The target is a putative transcription regulator from Clostridium.

Target sequence: MFSLGVIIMAKLIENPKDMIFQSAKSIAKSKGIDKVNIRLVAKDCGIAVGTIYNYFPQKKDLIIAIIEDFWSGAFKEIRKHNAENKDFLAQVTSTYNCLSFYLSNFKENWIHQLSFLKADEKMAGRKKEDEYFENVYGIIVRAIENDPKISENIWDEEFTKEKFASFVFNNMLIMLRSDEKHIGFFIQCLKKILYSK

Starting nanobody, numbered sequentially along the chain: EVQLVESGGGTVQPGGSLRLSCEVSGTLFDINIIGWDRQAPGKQRELVATITSYGFTNYADSVKGRFAISRDKDKNTVYLEMNNLKPEDTAVYYCDVFQFDLASGRMSLSWGQGTQVTVSS

The predicted pose of the binder on its target:
């Protein structure tokens, strides 16, 4: 015969994976991702360490889950802000602001997680015919193409959308790594490039 | 060098169901988020759903409660179950992956060619 306390405890851990994960996220935000460990999470959740191992066998599993949640949240917010907006420079601004906000949630451990993607990341041979992928520059190129204020006449053999996309992305990464708060000068430069005669 | 191949698209009546599949070939980094975007004619591409390597999901408000994303790590395949389909769900659906290599600090974003979903009365 189960006591009321046992029944209440069973209901409190109805979603133990999510409870464990939310505790780990809270610790990462308040104390830094390097302070996340299984014993501290178990104490915070009021559960046995063994219960955590059923969902996260190693400390690295919690760390990976937290980093994945960060990027998932950042991409969700970026796409929400950029939906229905064809203004490329507004999209660059909102993307930067969203990334800067999400980086502030993980203290000083993010700089090594931001790396430059190579401009020429490629699909393997035959897969180009049947399977396609598009690097981050392709997303930026599509955003450029969707902005009706950007003339198709500014692009040529040397000044390509792909090179410009690489320029935009790499400069955003540099500004994020240096904790630059004001991208206004960068946006002004892009405006002069894209909208001047 | 990750490749994504979508399948399962087609034409269905309103209220119907479809299951999209995304086969992921190649080695994924430890940090990877796989998801589905869609683009309807004349609209910008929008997020539909994402799933992390540990099974945590996110959904666009417009599909929450109707769509379910799931992942079979053994087969490196991600599924999108689409139920109670509406004409506004008509779009090309793209599987994508964002991944990050903790050891090198490199990141990658890739997606497939897309699969057409048409909901017509």
């Amino acid at each position: 015969m189960f006591s009321l306390g046992v029944i209440i405890m069973a209901k409190l851990i109805e979603n133990p994976k999510d409870m464990i994960f939310q505790s780990a996220k809270s610790i990462a935000k308040s104390k830094g991702i390097d302070k996340v460990n299984i014993r501290l999470v178990a104490k915070d959740c009021g559960i046995a360490v063994g219960t955590i191992y059923n969902y996260f066998p190693q400390k690295k599993d919690l760390i990976i889950a937290i980093i994945e949640d960060f990027w998932s949240g950042a991409f969700k917010e970026i796409r929400k802000h950029n939906a229905e907006n064809k203004d490329f420079l507004a999209q660059v601004t909102s993307t930067y602001n969203c990334l800067s906000f999400y980086l502030s949630n993980f203290k000083e451990n993010w700089i090594h997680q931001l790396s430059f993607l190579k401009a020429d990341e490629k699909m393997a041979g035959r897969k180009k015919e049947d399977e396609y992928f598009e690097n981050v520059y392709g997303i930026i190129v599509r955003a450029i193409e969707n902005d009706p204020k950007i003339s198709e006449n500014i692009w040529d053999e040397e000044f390509t959308k792909e090179k410009f996309a690489s320029f935009v992305f790499n400069n955003m990464l540099i500004m994020l790594r240096s904790d630059e708060k004001h991208i206004g000068f960068f946006i002004q430069c892009l405006k002069k490039i894209l909208y001047s005669k | 060098e990750v490749q994504l191949v979508e399948s399962g698209g087609g034409t269905v009546q309103p209220g119907g169901s479809l299951r999209l599949s995304c086969e992921v070939s190649g080695t994924l980094f430890d940090i990877n988020i796989i998801g589905w975007d869609r683009q309807a004619p004349g609209k910008q591409r929008e997020l539909v759903a994402t799933i992390t390597s540990y099974g945590f999901t996110n959904y666009a408000d417009s599909v929450k409660g109707r769509f379910a994303i799931s992942r079979d790590k053994d087969k490196n395949t991600v599924y999108l179950e689409m139920n109670n389909l509406k004409p506004e769900d008509t779009a090309v659906y793209y599987c994508d992956v964002f991944q990050f290599d903790l050891a090198s600090g490199r990141m990658s974003l890739s997606w497939g060619q897309g699969t057409q979903v048409t909901v017509s009365s």

All structures and binding outcomes here are computed predictions, with no affinity measurements behind them.

## Trial 1: G105→A + M107→T + S110→G

These CDR3 positions make only faint contact with the target: G105 with S115, M107 with F169 and L173, and S110 with F133 and E134. The variant ranks far worse than the starting design and has no reliable pose. Such light contacts do not explain the loss, though exchanging glycines may alter the loop's shape. The start remains the current lead.

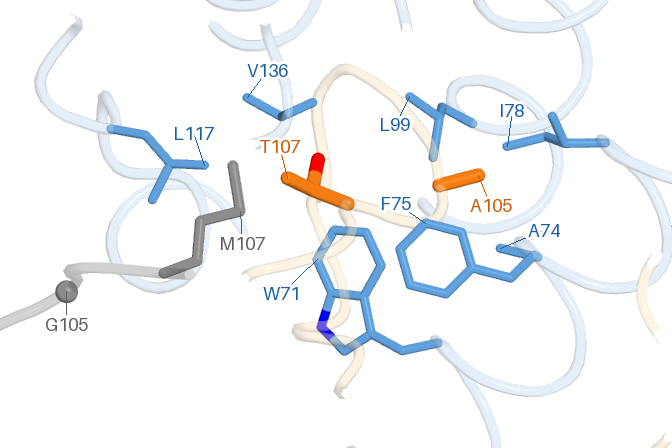
G105→A and M107→T overlaid on the earlier pose near target W71, F75 and V136, with old side chains gray, new ones orange and target residues blue. Dashes in these pictures mark polar contacts in a single prediction; only those that persist from model to model count as bonds in the text.

## Trial 2: Y54→E + Y59→R + F100→S

In CDR2, Y54 rests against target F56, D61, I64 and A65, hydrogen-bonding to D61 and, through its backbone, to K17. Binder Y59 grazes target K76, and F100 in CDR3 lies against Q113.

The variant ranks about level with the current lead and is not kept. It docks differently: E54 forms a salt bridge with target K17, R59 finds no steady partner, and S100 brushes N135. The new charge pair may offset lost aromatic packing.

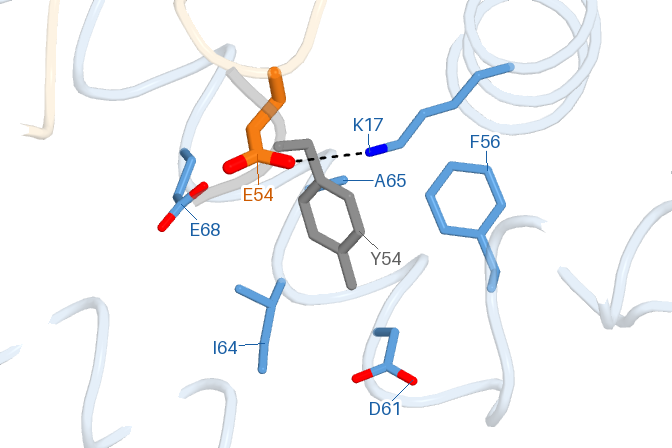
Y54→E with target K17, F56, D61 and I64.

## Trial 3: N58→Y

N58 in CDR2 hydrogen-bonds to target S72. With tyrosine here, the design is expected to be a weaker binder and is dropped. Y58 leans on target K76, but the pose shifts and binder T50 also loses its bond to S72. The ring probably fits this polar spot less well than the small amide.

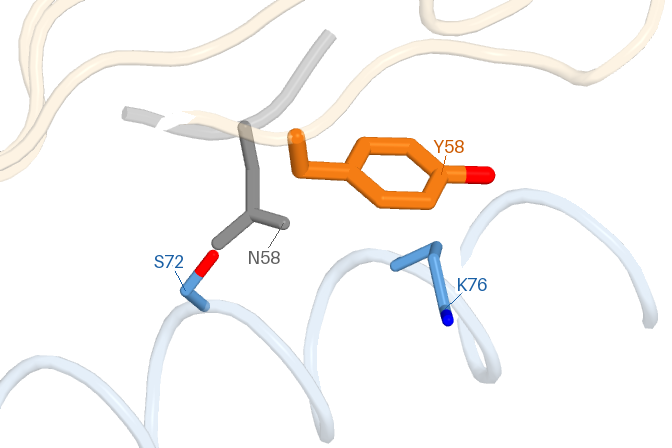
N58→Y with target S72 and K76.

## Trial 4: L102→M + R106→K + L109→F

In CDR3, L102 skims target I67, R106 has no lasting contact, and L109 sits against target I139. The result is a predicted gain, and all three substitutions enter the current lead.

M102 now packs against target I67 and K106 against Y132. F109 reaches target F75, V136 and I139, and its backbone bonds to N135. Binder N58 also gains contact with K76. Fuller coverage of hydrophobic surface is a plausible reason, though no single substitution can take the credit.

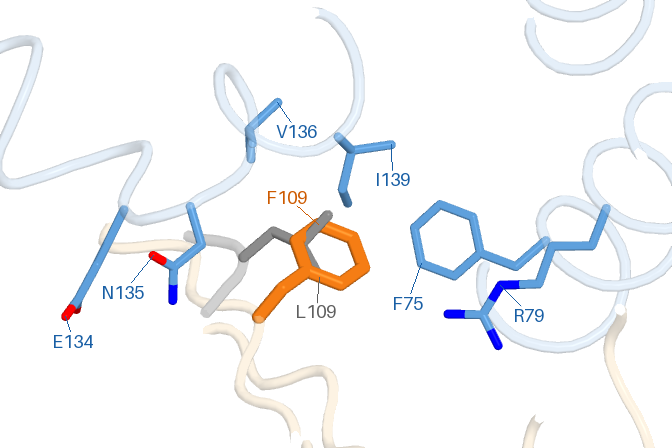
L109→F with target F75, N135, V136 and I139.

## Trial 5: S53→Y

S53 in CDR2 hydrogen-bonds to target E68 through both backbone and side chain. The substitution brings a large predicted loss and is discarded. No dependable pose emerges, suggesting that a bulky ring cannot fit where serine holds the carboxylate close.

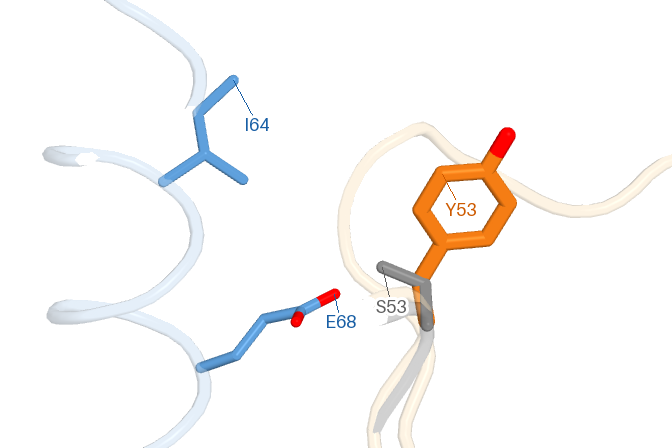
S53→Y with target I64 and E68.

## Trial 6: G105→D

G105 in CDR3 makes only glancing contact with target S115. The aspartate variant ranks worse and is set aside, even though D105 meets target F116 and framework Q44 meets A83. A carboxylate may be a poor neighbour for a phenyl ring, or the loop may need glycine's flexibility.

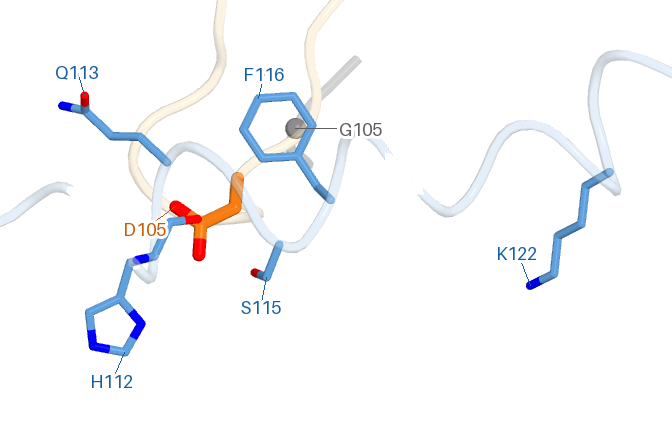
G105→D with target S115, F116 and K122.

## Trial 7: F100→L

In the current lead, F100 of CDR3 lies against target F116. With leucine, the design is expected to be a much stronger binder, and it becomes the current lead.

L100 rests on target S115, binder K106 and S108 both gain contact with E134, and Q44 reaches A83. The smaller, still hydrophobic side chain seems to let the rest of CDR3 settle against the target.

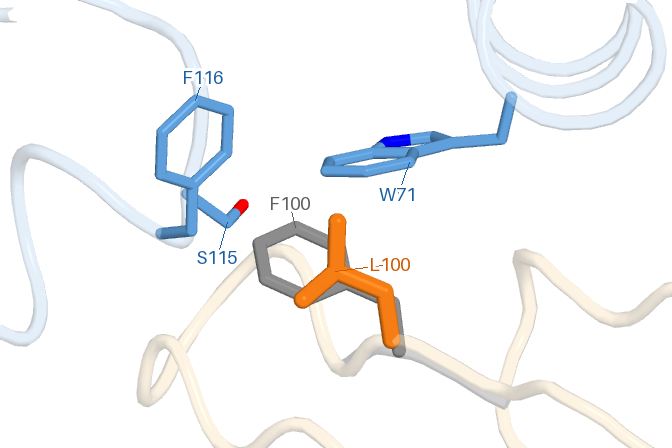
F100→L with target W71, S115 and F116.

## Trial 8: F98→L + L100→R + F109→Y

In CDR3, F98 contacts target W71 and F75, and L100 contacts S115. F109 covers target F75, V136 and I139, with backbone bonds to E134 and N135.

This combination ranks far worse, yields no trustworthy pose and is dropped. It removes a ring and adds a charge and a hydroxyl around a largely nonpolar patch, any of which could be responsible.

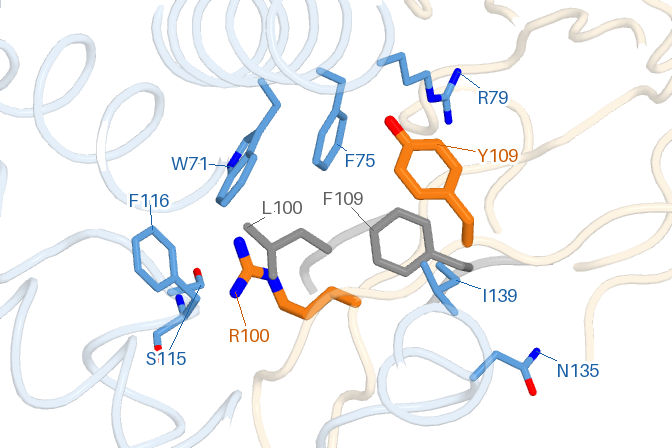
F109→Y and L100→R overlaid on the earlier pose, with target W71, F75, S115 and I139.

## Trial 9: S53→R + G55→L + F98→V

In CDR2, S53 bonds to target E68 and G55 grazes K17, while F98 in CDR3 rests on target W71 and F75. A large predicted loss leaves the current lead unchanged, and the variant cannot be placed with confidence. Arginine could in principle pair with E68 but, like tyrosine, may be too big for position 53. The other substitutions may also contribute.

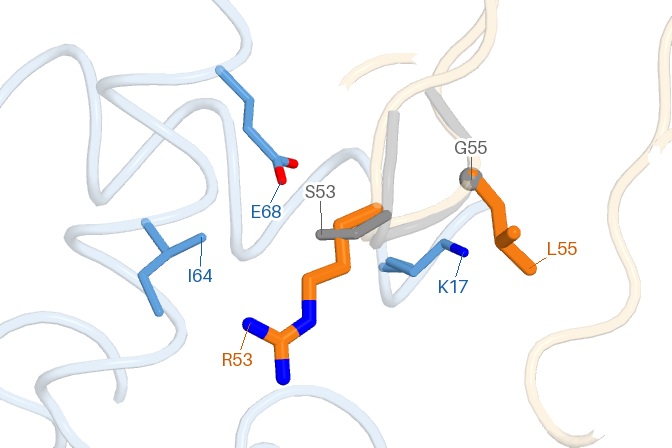
S53→R and G55→L overlaid on the earlier pose, with target K17, I64 and E68.

## Trial 10: D30→G

D30 in CDR1 lies against target I64. The glycine variant ranks worse and is not kept. G30 only brushes I64 and E68, and the pose shifts. Binder Q3, L100 and G105 find new contacts, but K106 loses target Y132 and its salt bridge with E134. D30 may therefore help position the whole nanobody.

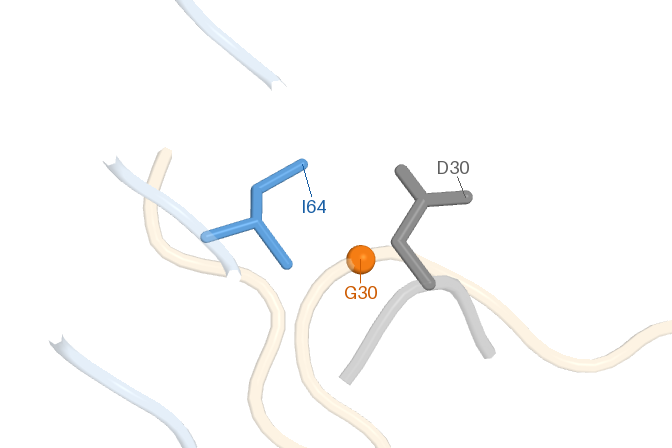
D30→G with target I64.

## Trial 11: S108→N

S108 in CDR3 sits against target E134 and hydrogen-bonds to it. Asparagine gives a predicted loss, so serine stays. N108 bonds to the backbone of target Y132 instead, while binder M107 loses contact with V136 and F109 loses its backbone bond to E134. The longer side chain probably disturbs the close pairing of CDR3 with this target loop.

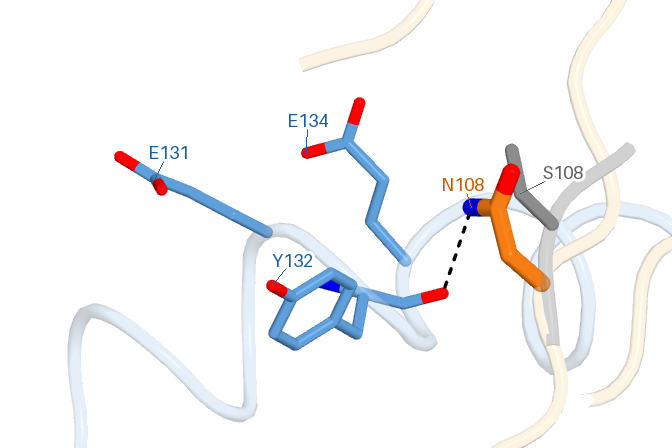
S108→N with target E131, Y132 and E134.

## Trial 12: F98→L

This trial changes only F98, the CDR3 ring against target W71 and F75. The design is expected to be a much weaker binder and is discarded.

L98 keeps F75 but loses W71, the pose moves, and binder K106 parts from Y132 and E134. A ring seems necessary to span the target's aromatic pair. Its removal could also account for much of the loss in trials 8 and 9.

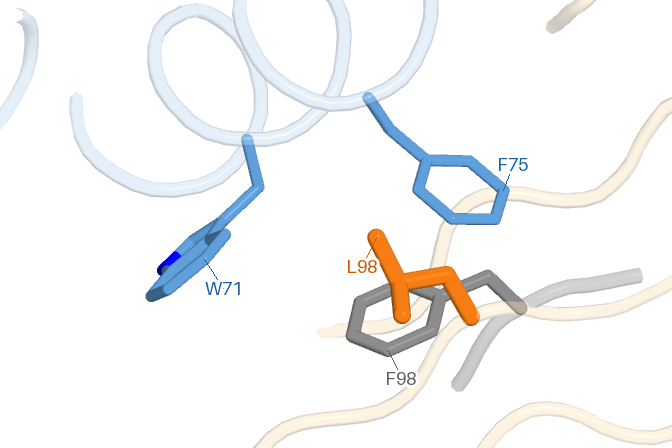
F98→L with target W71 and F75.

## Trial 13: I31→K

I31 in CDR1 nestles against target I64, I67 and E68. With lysine, the variant ranks far worse and is dropped, and no credible pose is found. Despite the nearby glutamate, the likely problem is placing a charge against the target's isoleucines.

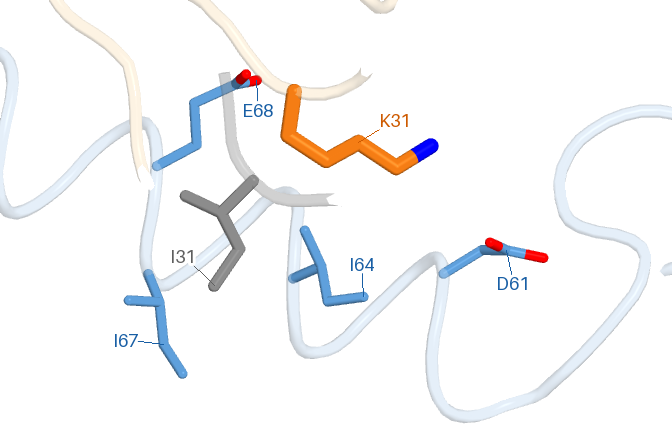
I31→K with target D61, I64, I67 and E68.

## Trial 14: M102→Q + K106→W + F109→T

In CDR3, M102 touches target I64 and I67, while K106 lies along Y132 and forms a salt bridge with E134. F109 covers target F75, V136 and I139. The predicted loss is large, and the current lead stands.

In the shifted pose, Q102 has no stable contact, W106 just reaches target F116, and T109 grazes F133. Binder M107 loses its backbone bonds to Y132 and E134, and S108 its bond to E134. Giving up hydrophobic packing and a charge pair together probably loosens the loop.

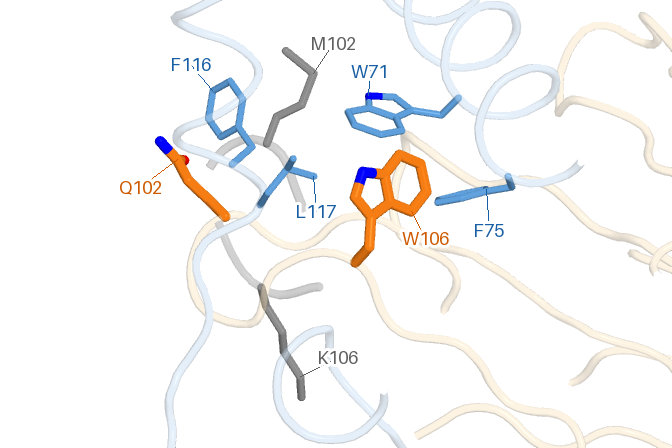
K106→W and M102→Q, with the old binder overlaid on the new pose, near target W71, F75, F116 and L117.

## Trial 15: L100→P

L100 in CDR3 rests on target S115. The proline variant ranks far worse, has no reliable pose and is not kept. Proline restricts the backbone and lacks an amide hydrogen, so it may distort CDR3.

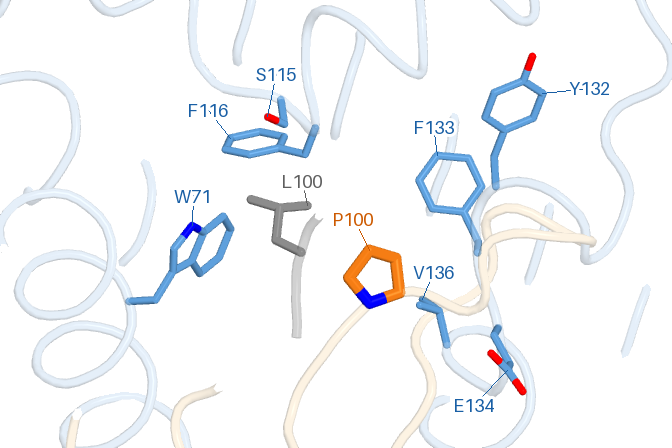
L100→P overlaid on the earlier pose, with target W71, S115 and F116.

## What the predictions favor

The best design comes from trial 7 and carries F100→L + L102→M + R106→K + L109→F. It ranks far better than the start, and its interface is predicted with confidence.

Final sequence: EVQLVESGGGTVQPGGSLRLSCEVSGTLFDINIIGWDRQAPGKQRELVATITSYGFTNYADSVKGRFAISRDKDKNTVYLEMNNLKPEDTAVYYCDVFQLDMASGKMSFSWGQGTQVTVSS

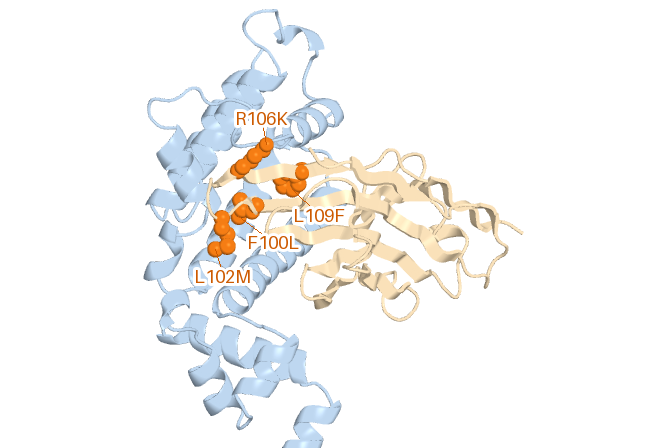
The final complex, with the target pale blue, the binder pale orange and the side chains that differ from the start as orange spheres.

The predictions favor hydrophobic cover for the target's helices: binder I31 and M102 on I64 and I67, an aromatic F98 on W71 and F75, and F109 on F75, V136 and I139. At binder position 100, leucine does better than phenylalanine or proline.

Polar sites appear to suit small partners, with binder S53 at E68, T50 and N58 at S72, and S108 at E134. Binder M107 and F109 pair backbone to backbone with the target's Y132–E134 loop, supported by the K106 salt bridge. Framework D37 and CDR3 D96 pair with target R79, though neither is varied here.

The changes to avoid are bulk at binder positions 53 and 58, charge at 31 and 105, a longer side chain at 108, glycine at 30, proline at 100, and loss of the ring at 98.